Side-chain replacements in a minibinder against SpoVG

The binder covers a surface of the bacterial putative septation protein SpoVG made of β-strands, the loops around them and the edge of a helix. Hydrophobic and aromatic side chains lie along the strands, with lysines nearby, while one loop is highly charged and another is rich in glycine and asparagine.

Target sequence: MEVTEVKVFPVQEDRLKAYVTITFDHCFVVRDLKVISGNNGLFVAMPSKKRKDGTYRDMAHPLNNETRQMIESKVLEEYQKEIQKKL

Starting binder, 93 residues: GLKEMVERLAKGFLKYRLKAESLDKESFDEKNKAYDINFKAKGLRFELGIDLNEKFAYLRSLDDPMIQKVADKDDDDSDEDFIELFFSAILNQ

A model of the two together, with the target as the first chain:
């Protein structure tokens, strides 16, 4: 399973840096990931939705560290490229 | 004020419900209505941030990348309700 496309939509905010859409194997799309600037650097948040009972659940998420790191690396790599275009 | 409310709710929750230790790097940015704190719980380091202007909150572990919770603030929720909902969501994990 490979990330085959990353679309980054930067925003002009201090902490929320971008919305992200990723495509796996050219055939499966996950929308509304975020690039967030935390106290200890940038990280990638999975899309989340508020449920009726007031809880928040990820709409999509990795099941292991290897997949999580692969997604985060690909997203942050593409984010850096996107903000360099605006320099 | 807002700073005192956010600090009281967050620290009360962290100490009472999560049994958090080693609280540090606590800050509140009044201009941006943003609260940040680092803490340790159950042997893991955590980072928590709440941004009421950008309307989201997050918790992540610096030691376990699989531990992450991010919540967006609904426009219909008050700031206080959002904070309470976010902390409730952390407990249900």
């Amino acid at each position: 399973m490979e990330v085959t496309e990353v679309k980054v939509f930067p925003v002009q905010e201090d902490r929320l840096k971008a919305y992200v859409t990723i495509t796996f194997d050219h055939c499966f799309v996950v929308r509304d990931l975020k690039v967030i600037s935390g106290n200890n650097g940038l990280f990638v948040a999975m899309p989340s939705k508020k449920r009726k009972d007031g809880t928040y659940r990820d709409m999509a998420h990795p099941l292991n560290n290897e997949t999580r790191q692969m997604i985060e690396s690909k997203v942050l790599e593409e984010y850096q490229k996107e903000i360099q275009k605006k320099l | 004020g807002l700073k005192e409310m956010v600090e009281r709710l967050a620290k009360g929750f962290l100490k009472y419900r999560l049994k958090a230790e080693s609280l540090d790097k606590e800050s509140f940015d009044e201009k941006n209505k943003a609260y940040d704190i680092n803490f340790k719980a159950k042997g893991l380091r955590f980072e928590l941030g709440i941004d009421l202007n950008e309307k989201f909150a997050y918790l992540r572990s610096l030691d376990d990348p699989m531990i992450q919770k991010v919540a967006d603030k609904d426009d219909d929720d008050s700031d206080e309700d959002f904070i309470e909902l976010f902390f409730s969501a952390i407990l249900n994990q």

All structures and outcomes here are computed estimates of the interface and its quality, and none has been tested by experiment. Each variant is compared with the parent sequence, meaning the best design up to that point. Residues belong to the binder unless marked as the target's.

1. K25->N replaces a loop lysine that only grazes target N40. Predicted affinity is essentially unchanged, and the parent sequence stays. The asparagine makes no lasting target contact, which suggests that this position contributes little.

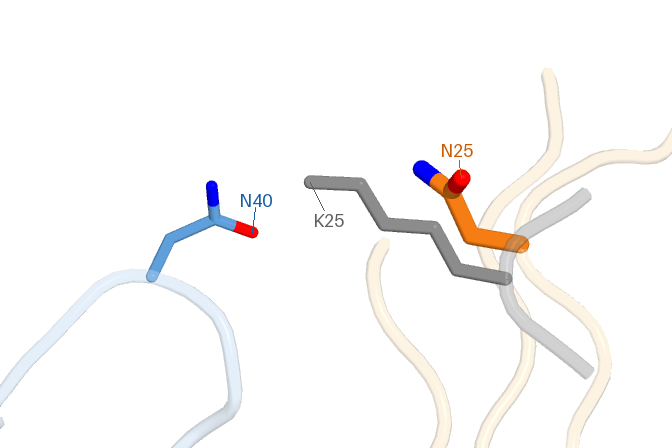
K25->N beside target N40, with the old side chain gray, the new one orange and target residues blue, as in all the close-ups. Dashes in these pictures mark polar contacts in a single prediction; the discussion ignores those that don't recur across predictions.

2. D72->Q neutralizes a strand 5 aspartate that forms a salt bridge with target K34 and a backbone hydrogen bond to target Y56. The calculation has no clear preference, so D72 remains. Glutamine keeps the backbone bond but loses the bridge. New hydrogen bonds from K25 to target N40 and from Y58 to the backbone of target N39 may compensate.

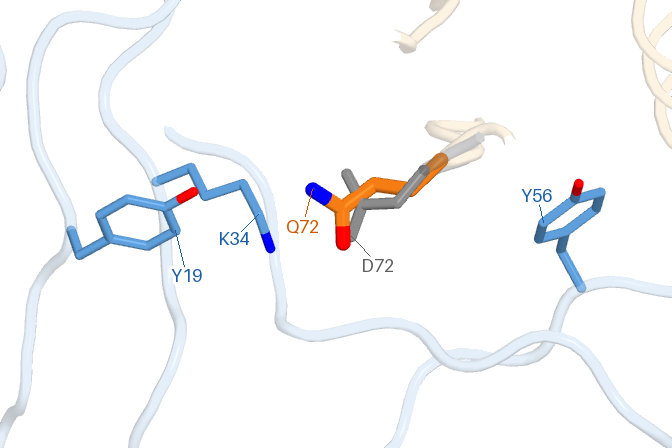
D72->Q with target Y19, K34 and Y56.

3. E54->D shortens a loop glutamate that hydrogen-bonds to the backbone of target D14, R15 and L16 and rests against target E13 and R15. Predicted affinity holds level, and E54 is retained. Aspartate loses the packing against target R15 but keeps the backbone bonds, so either carboxylate seems to suit this loop despite the acidic residues nearby.

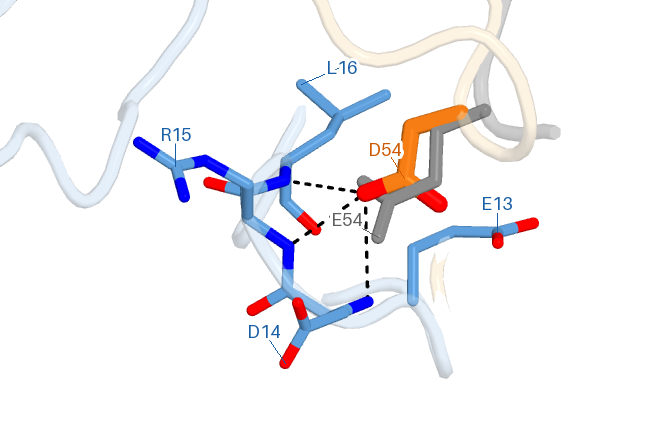
E54->D with target E13, D14, R15 and L16.

4. P65->Q replaces a loop proline that lies against target N65 and hydrogen-bonds through its backbone to target R68. The result is a near tie, and the replacement is not kept. The backbone bond survives while the contact with target N65 goes, implying that the ring adds little.

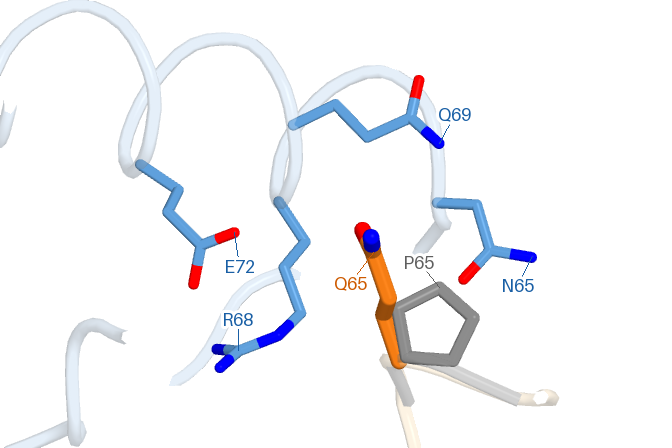
P65->Q with target N65, R68, Q69 and E72.

5. G49->E/I50->Q alters adjacent strand 3 residues, both in marginal contact with target R15. The variant is strongly disfavored by the calculation and is dropped. No reliable complex is predicted, so contacts cannot explain the loss. Crowding at the glycine site or loss of a hydrophobic side chain could disturb the binder's sheet, but neither is tested alone.

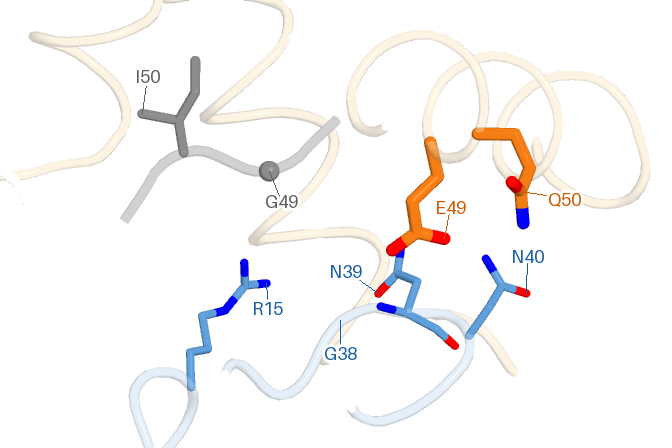
G49->E/I50->Q laid onto the parent's pose, with target R15, G38, N39 and N40.

6. D36->S removes a strand 2 aspartate that forms a salt bridge with target R15 and touches target N39. Predicted affinity increases, and this becomes the parent sequence. Serine hydrogen-bonds to target N39, and nearby N38 gains bonds to target N39 and N40. A small neutral side chain probably lets this polar network form, outweighing the lost bridge.

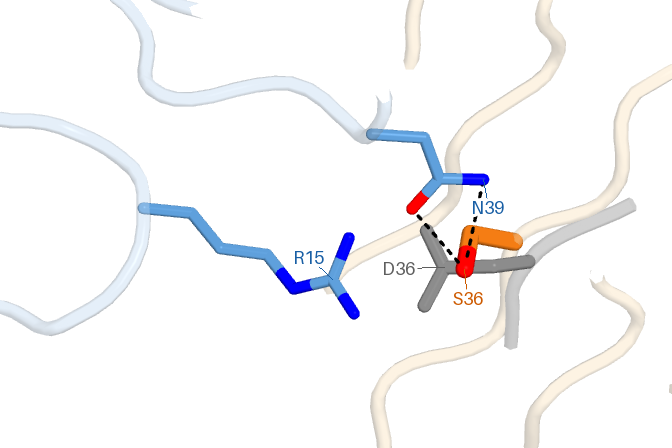
D36->S with target R15 and N39.

7. V70->W enlarges a strand 5 valine that contacts target A45 and makes a backbone hydrogen bond to target S48. Predicted affinity barely moves, so valine stays. Tryptophan keeps those contacts and spreads over target K34, I36 and S48, but F56 and Y58 lose touch with target I36. The ring appears to trade one set of contacts for another.

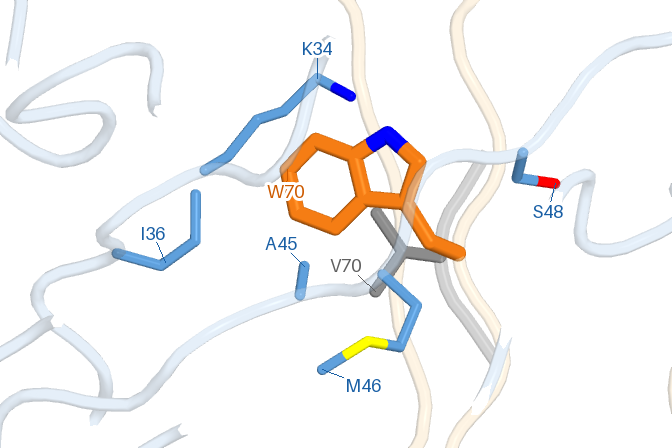
V70->W with target K34, I36, A45, M46 and S48.

8. E54->R/A71->L reverses the charge that meets the backbone of target D14 to L16 and enlarges a strand 5 alanine resting on target Y56. Predicted affinity decreases sharply, and both replacements are discarded. The calculation finds no dependable binding arrangement. Arginine cannot accept hydrogen bonds from backbone amides as a carboxylate does, a plausible cause, although leucine may also be too bulky.

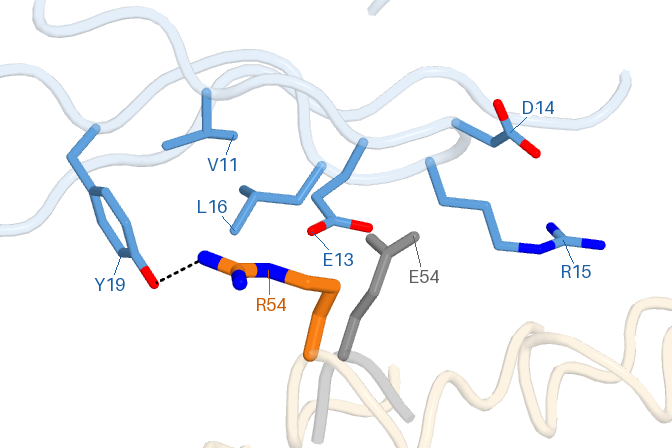
E54->R with target V11, E13, D14, R15, L16 and Y19.

9. L85->R replaces a helix 2 leucine that scarcely reaches target K50, G54 and Y56. The calculation favors the variant, and R85 is carried forward. Arginine lies against all of these residues. Its longer reach seems to be worth the cost of placing a positive charge near target K50.

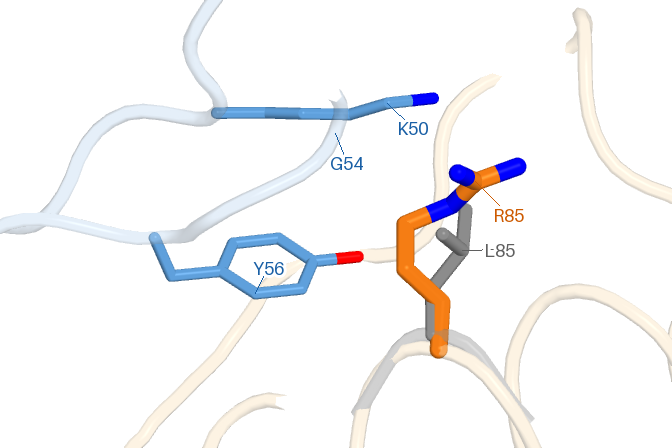
L85->R with target K50, G54 and Y56.

10. N38->Y/L62->K changes the strand 2 asparagine bonded to target N39 and N40, along with a loop leucine touching target N40. The pair is heavily disfavored, and the parent sequence stands. No trustworthy pose emerges. Disruption around the target's asparagine loop is a reasonable guess, but the two effects cannot be separated.

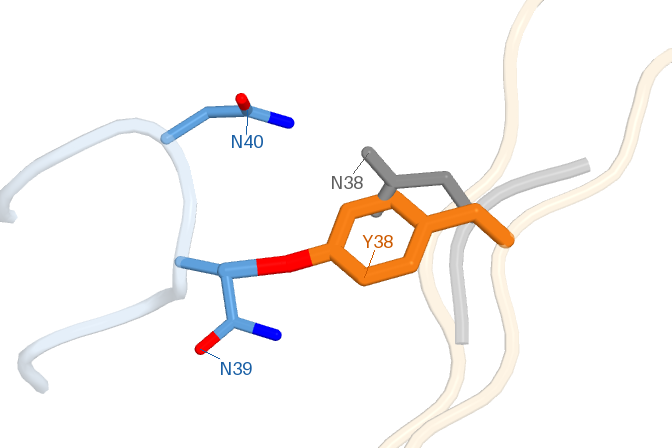
N38->Y with target N39 and N40.

11. A71->V adds branching to the alanine that rests on target Y56. Predicted affinity increases, and V71 joins the parent sequence. Valine meets the same ring and may cover it better, while also suiting a β-strand. The gain comes although Y58 leaves target I36, K69 stops packing against target Y56, and V70 loses its backbone bond to target S48.

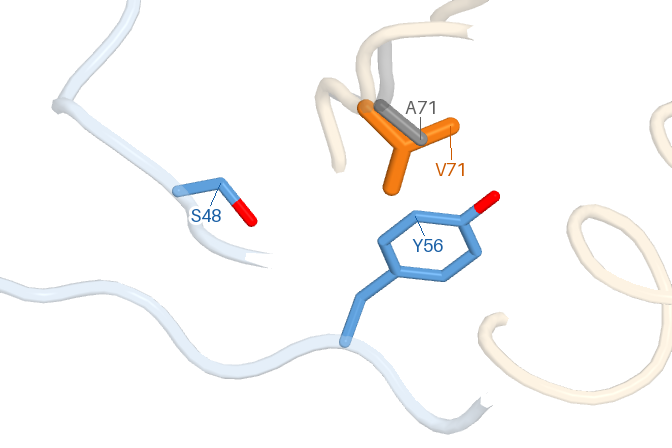
A71->V with target S48 and Y56.

12. E54->V puts a hydrophobic side chain in place of the glutamate bonded to the backbone of target D14, R15 and L16. This is disfavored by the calculation and is not adopted. Valine touches target E13 and L16, and F56 and Y58 gain some packing, but the backbone bonds vanish. Given that aspartate is tolerated, those bonds probably matter more than relief from charge repulsion.

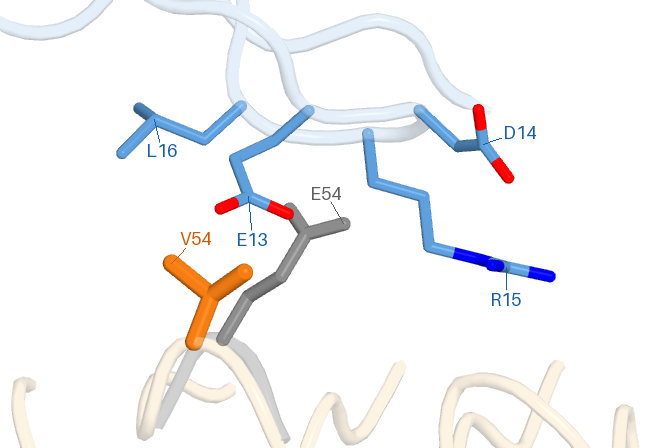
E54->V with target E13, D14, R15 and L16.

13. Y58->F/L62->F removes the hydroxyl from a strand 4 tyrosine lying against target F43 and places a ring at the leucine site beside target N40. Predicted affinity decreases, so neither is kept. Both phenylalanines retain those partners, but E47 loses a hydrogen bond to target N40 and A34 loses contact with target R15. These indirect losses may explain the result, and either replacement could cause them.

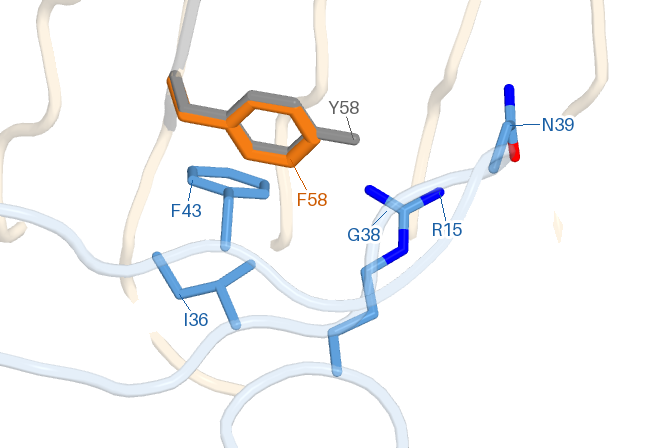
Y58->F with target R15, I36, G38, N39 and F43.

14. G1->S/D51->V changes the first residue, which has no stable target contact, and a strand 3 aspartate that in this parent touches target R15 without a salt bridge. The variant is favored and becomes the parent sequence. S1 stays off the target, and V51 still touches target R15. Packing appears between E54 and target D14, F56 and target L16, and V70 and target I36, while A34 leaves target R15 and N38 loses its bond to target N39. Valine may suit both the strand and the arginine's aliphatic stem, though its effect is not isolated.

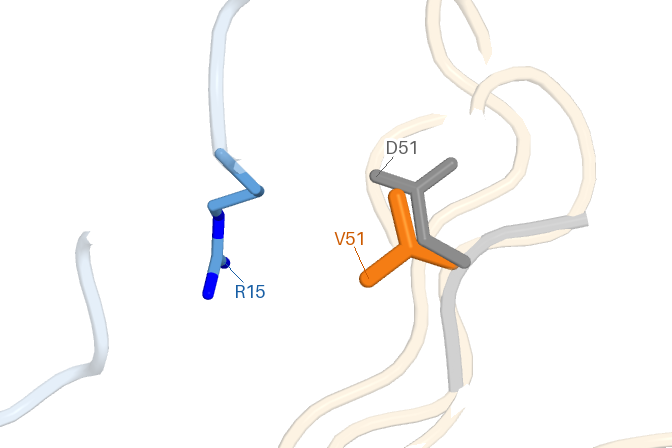
D51->V with target R15.

15. S36->Y/L62->H places rings at the serine bonded to target N39 and the leucine touching target N40. The calculation disfavors the pair, leaving the parent sequence in place. Tyrosine hydrogen-bonds to target R15 and lies against target R15 and N39, while histidine adds a bond to target N40. The added contacts do not explain the decline, though losing the serine's bond may contribute.

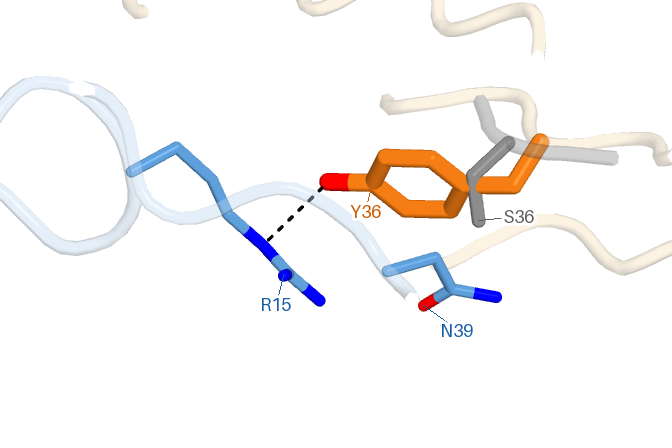
S36->Y with target R15 and N39.

16. E47->M replaces a strand 3 glutamate that lies along target G38 and N39 and hydrogen-bonds to target N40 and the backbone of target N39. Predicted affinity decreases, and E47 stays. Methionine keeps the packing and reaches target F43 but makes neither bond. S36 also loses its bond to target N39, and the salt bridges from D72 and D77 to target K34 and K50 disappear. New bonds from I37 and N38 to target N39 apparently cannot make up for these losses.

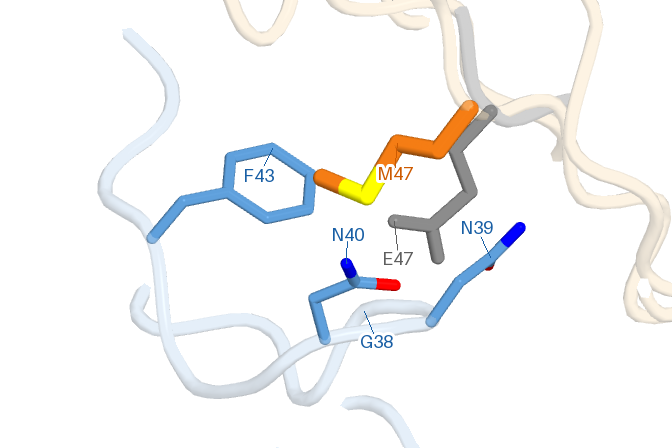
E47->M with target G38, N39, N40 and F43.

The best design overall is variant 14, which carries G1->S/D36->S/D51->V/A71->V/L85->R. The calculation strongly favors it over the starting binder and predicts its interface with confidence.

Final sequence: SLKEMVERLAKGFLKYRLKAESLDKESFDEKNKAYSINFKAKGLRFELGIVLNEKFAYLRSLDDPMIQKVVDKDDDDSDEDFIERFFSAILNQ

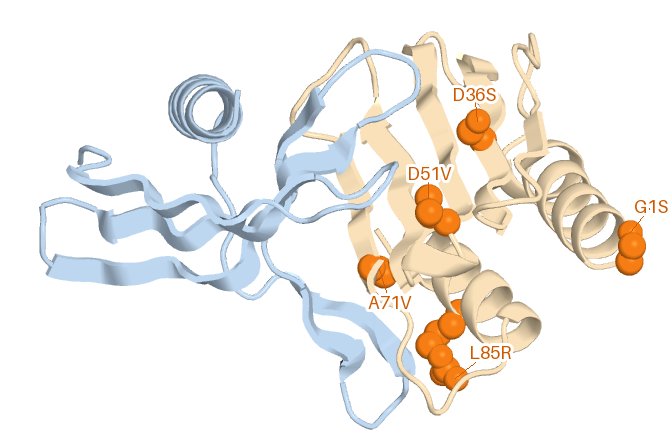
The whole final complex, with the target pale blue, the binder pale orange and side chains that differ from the start as orange spheres.

Against this target, the predictions favor polar anchors at two loops with hydrophobic packing between them. Position 54 calls for a carboxylate, either glutamate or aspartate, facing the backbone of target D14 to L16. At target N39 and N40, glutamate is preferred at 47 and a small neutral hydrogen-bonding residue at 36. Between the loops, F56 covers target R15, L16 and I36, Y58 and R60 meet target F43, and V51 rests on target R15, although none of these is tested alone. Near target Y56, the calculation prefers a compact branched side chain at 71 and the reach of arginine at 85.

The predictions argue against hydrophobic replacements for the carboxylates at 47 and 54. They also suggest caution with polar replacements at 49 and 50, a positive charge at 54, tyrosine at 36 or 38, and changes to L62, all seen only in paired replacements. Extra bulk at 70 brings no computed gain, and the salt bridges from 36 and 72 appear dispensable.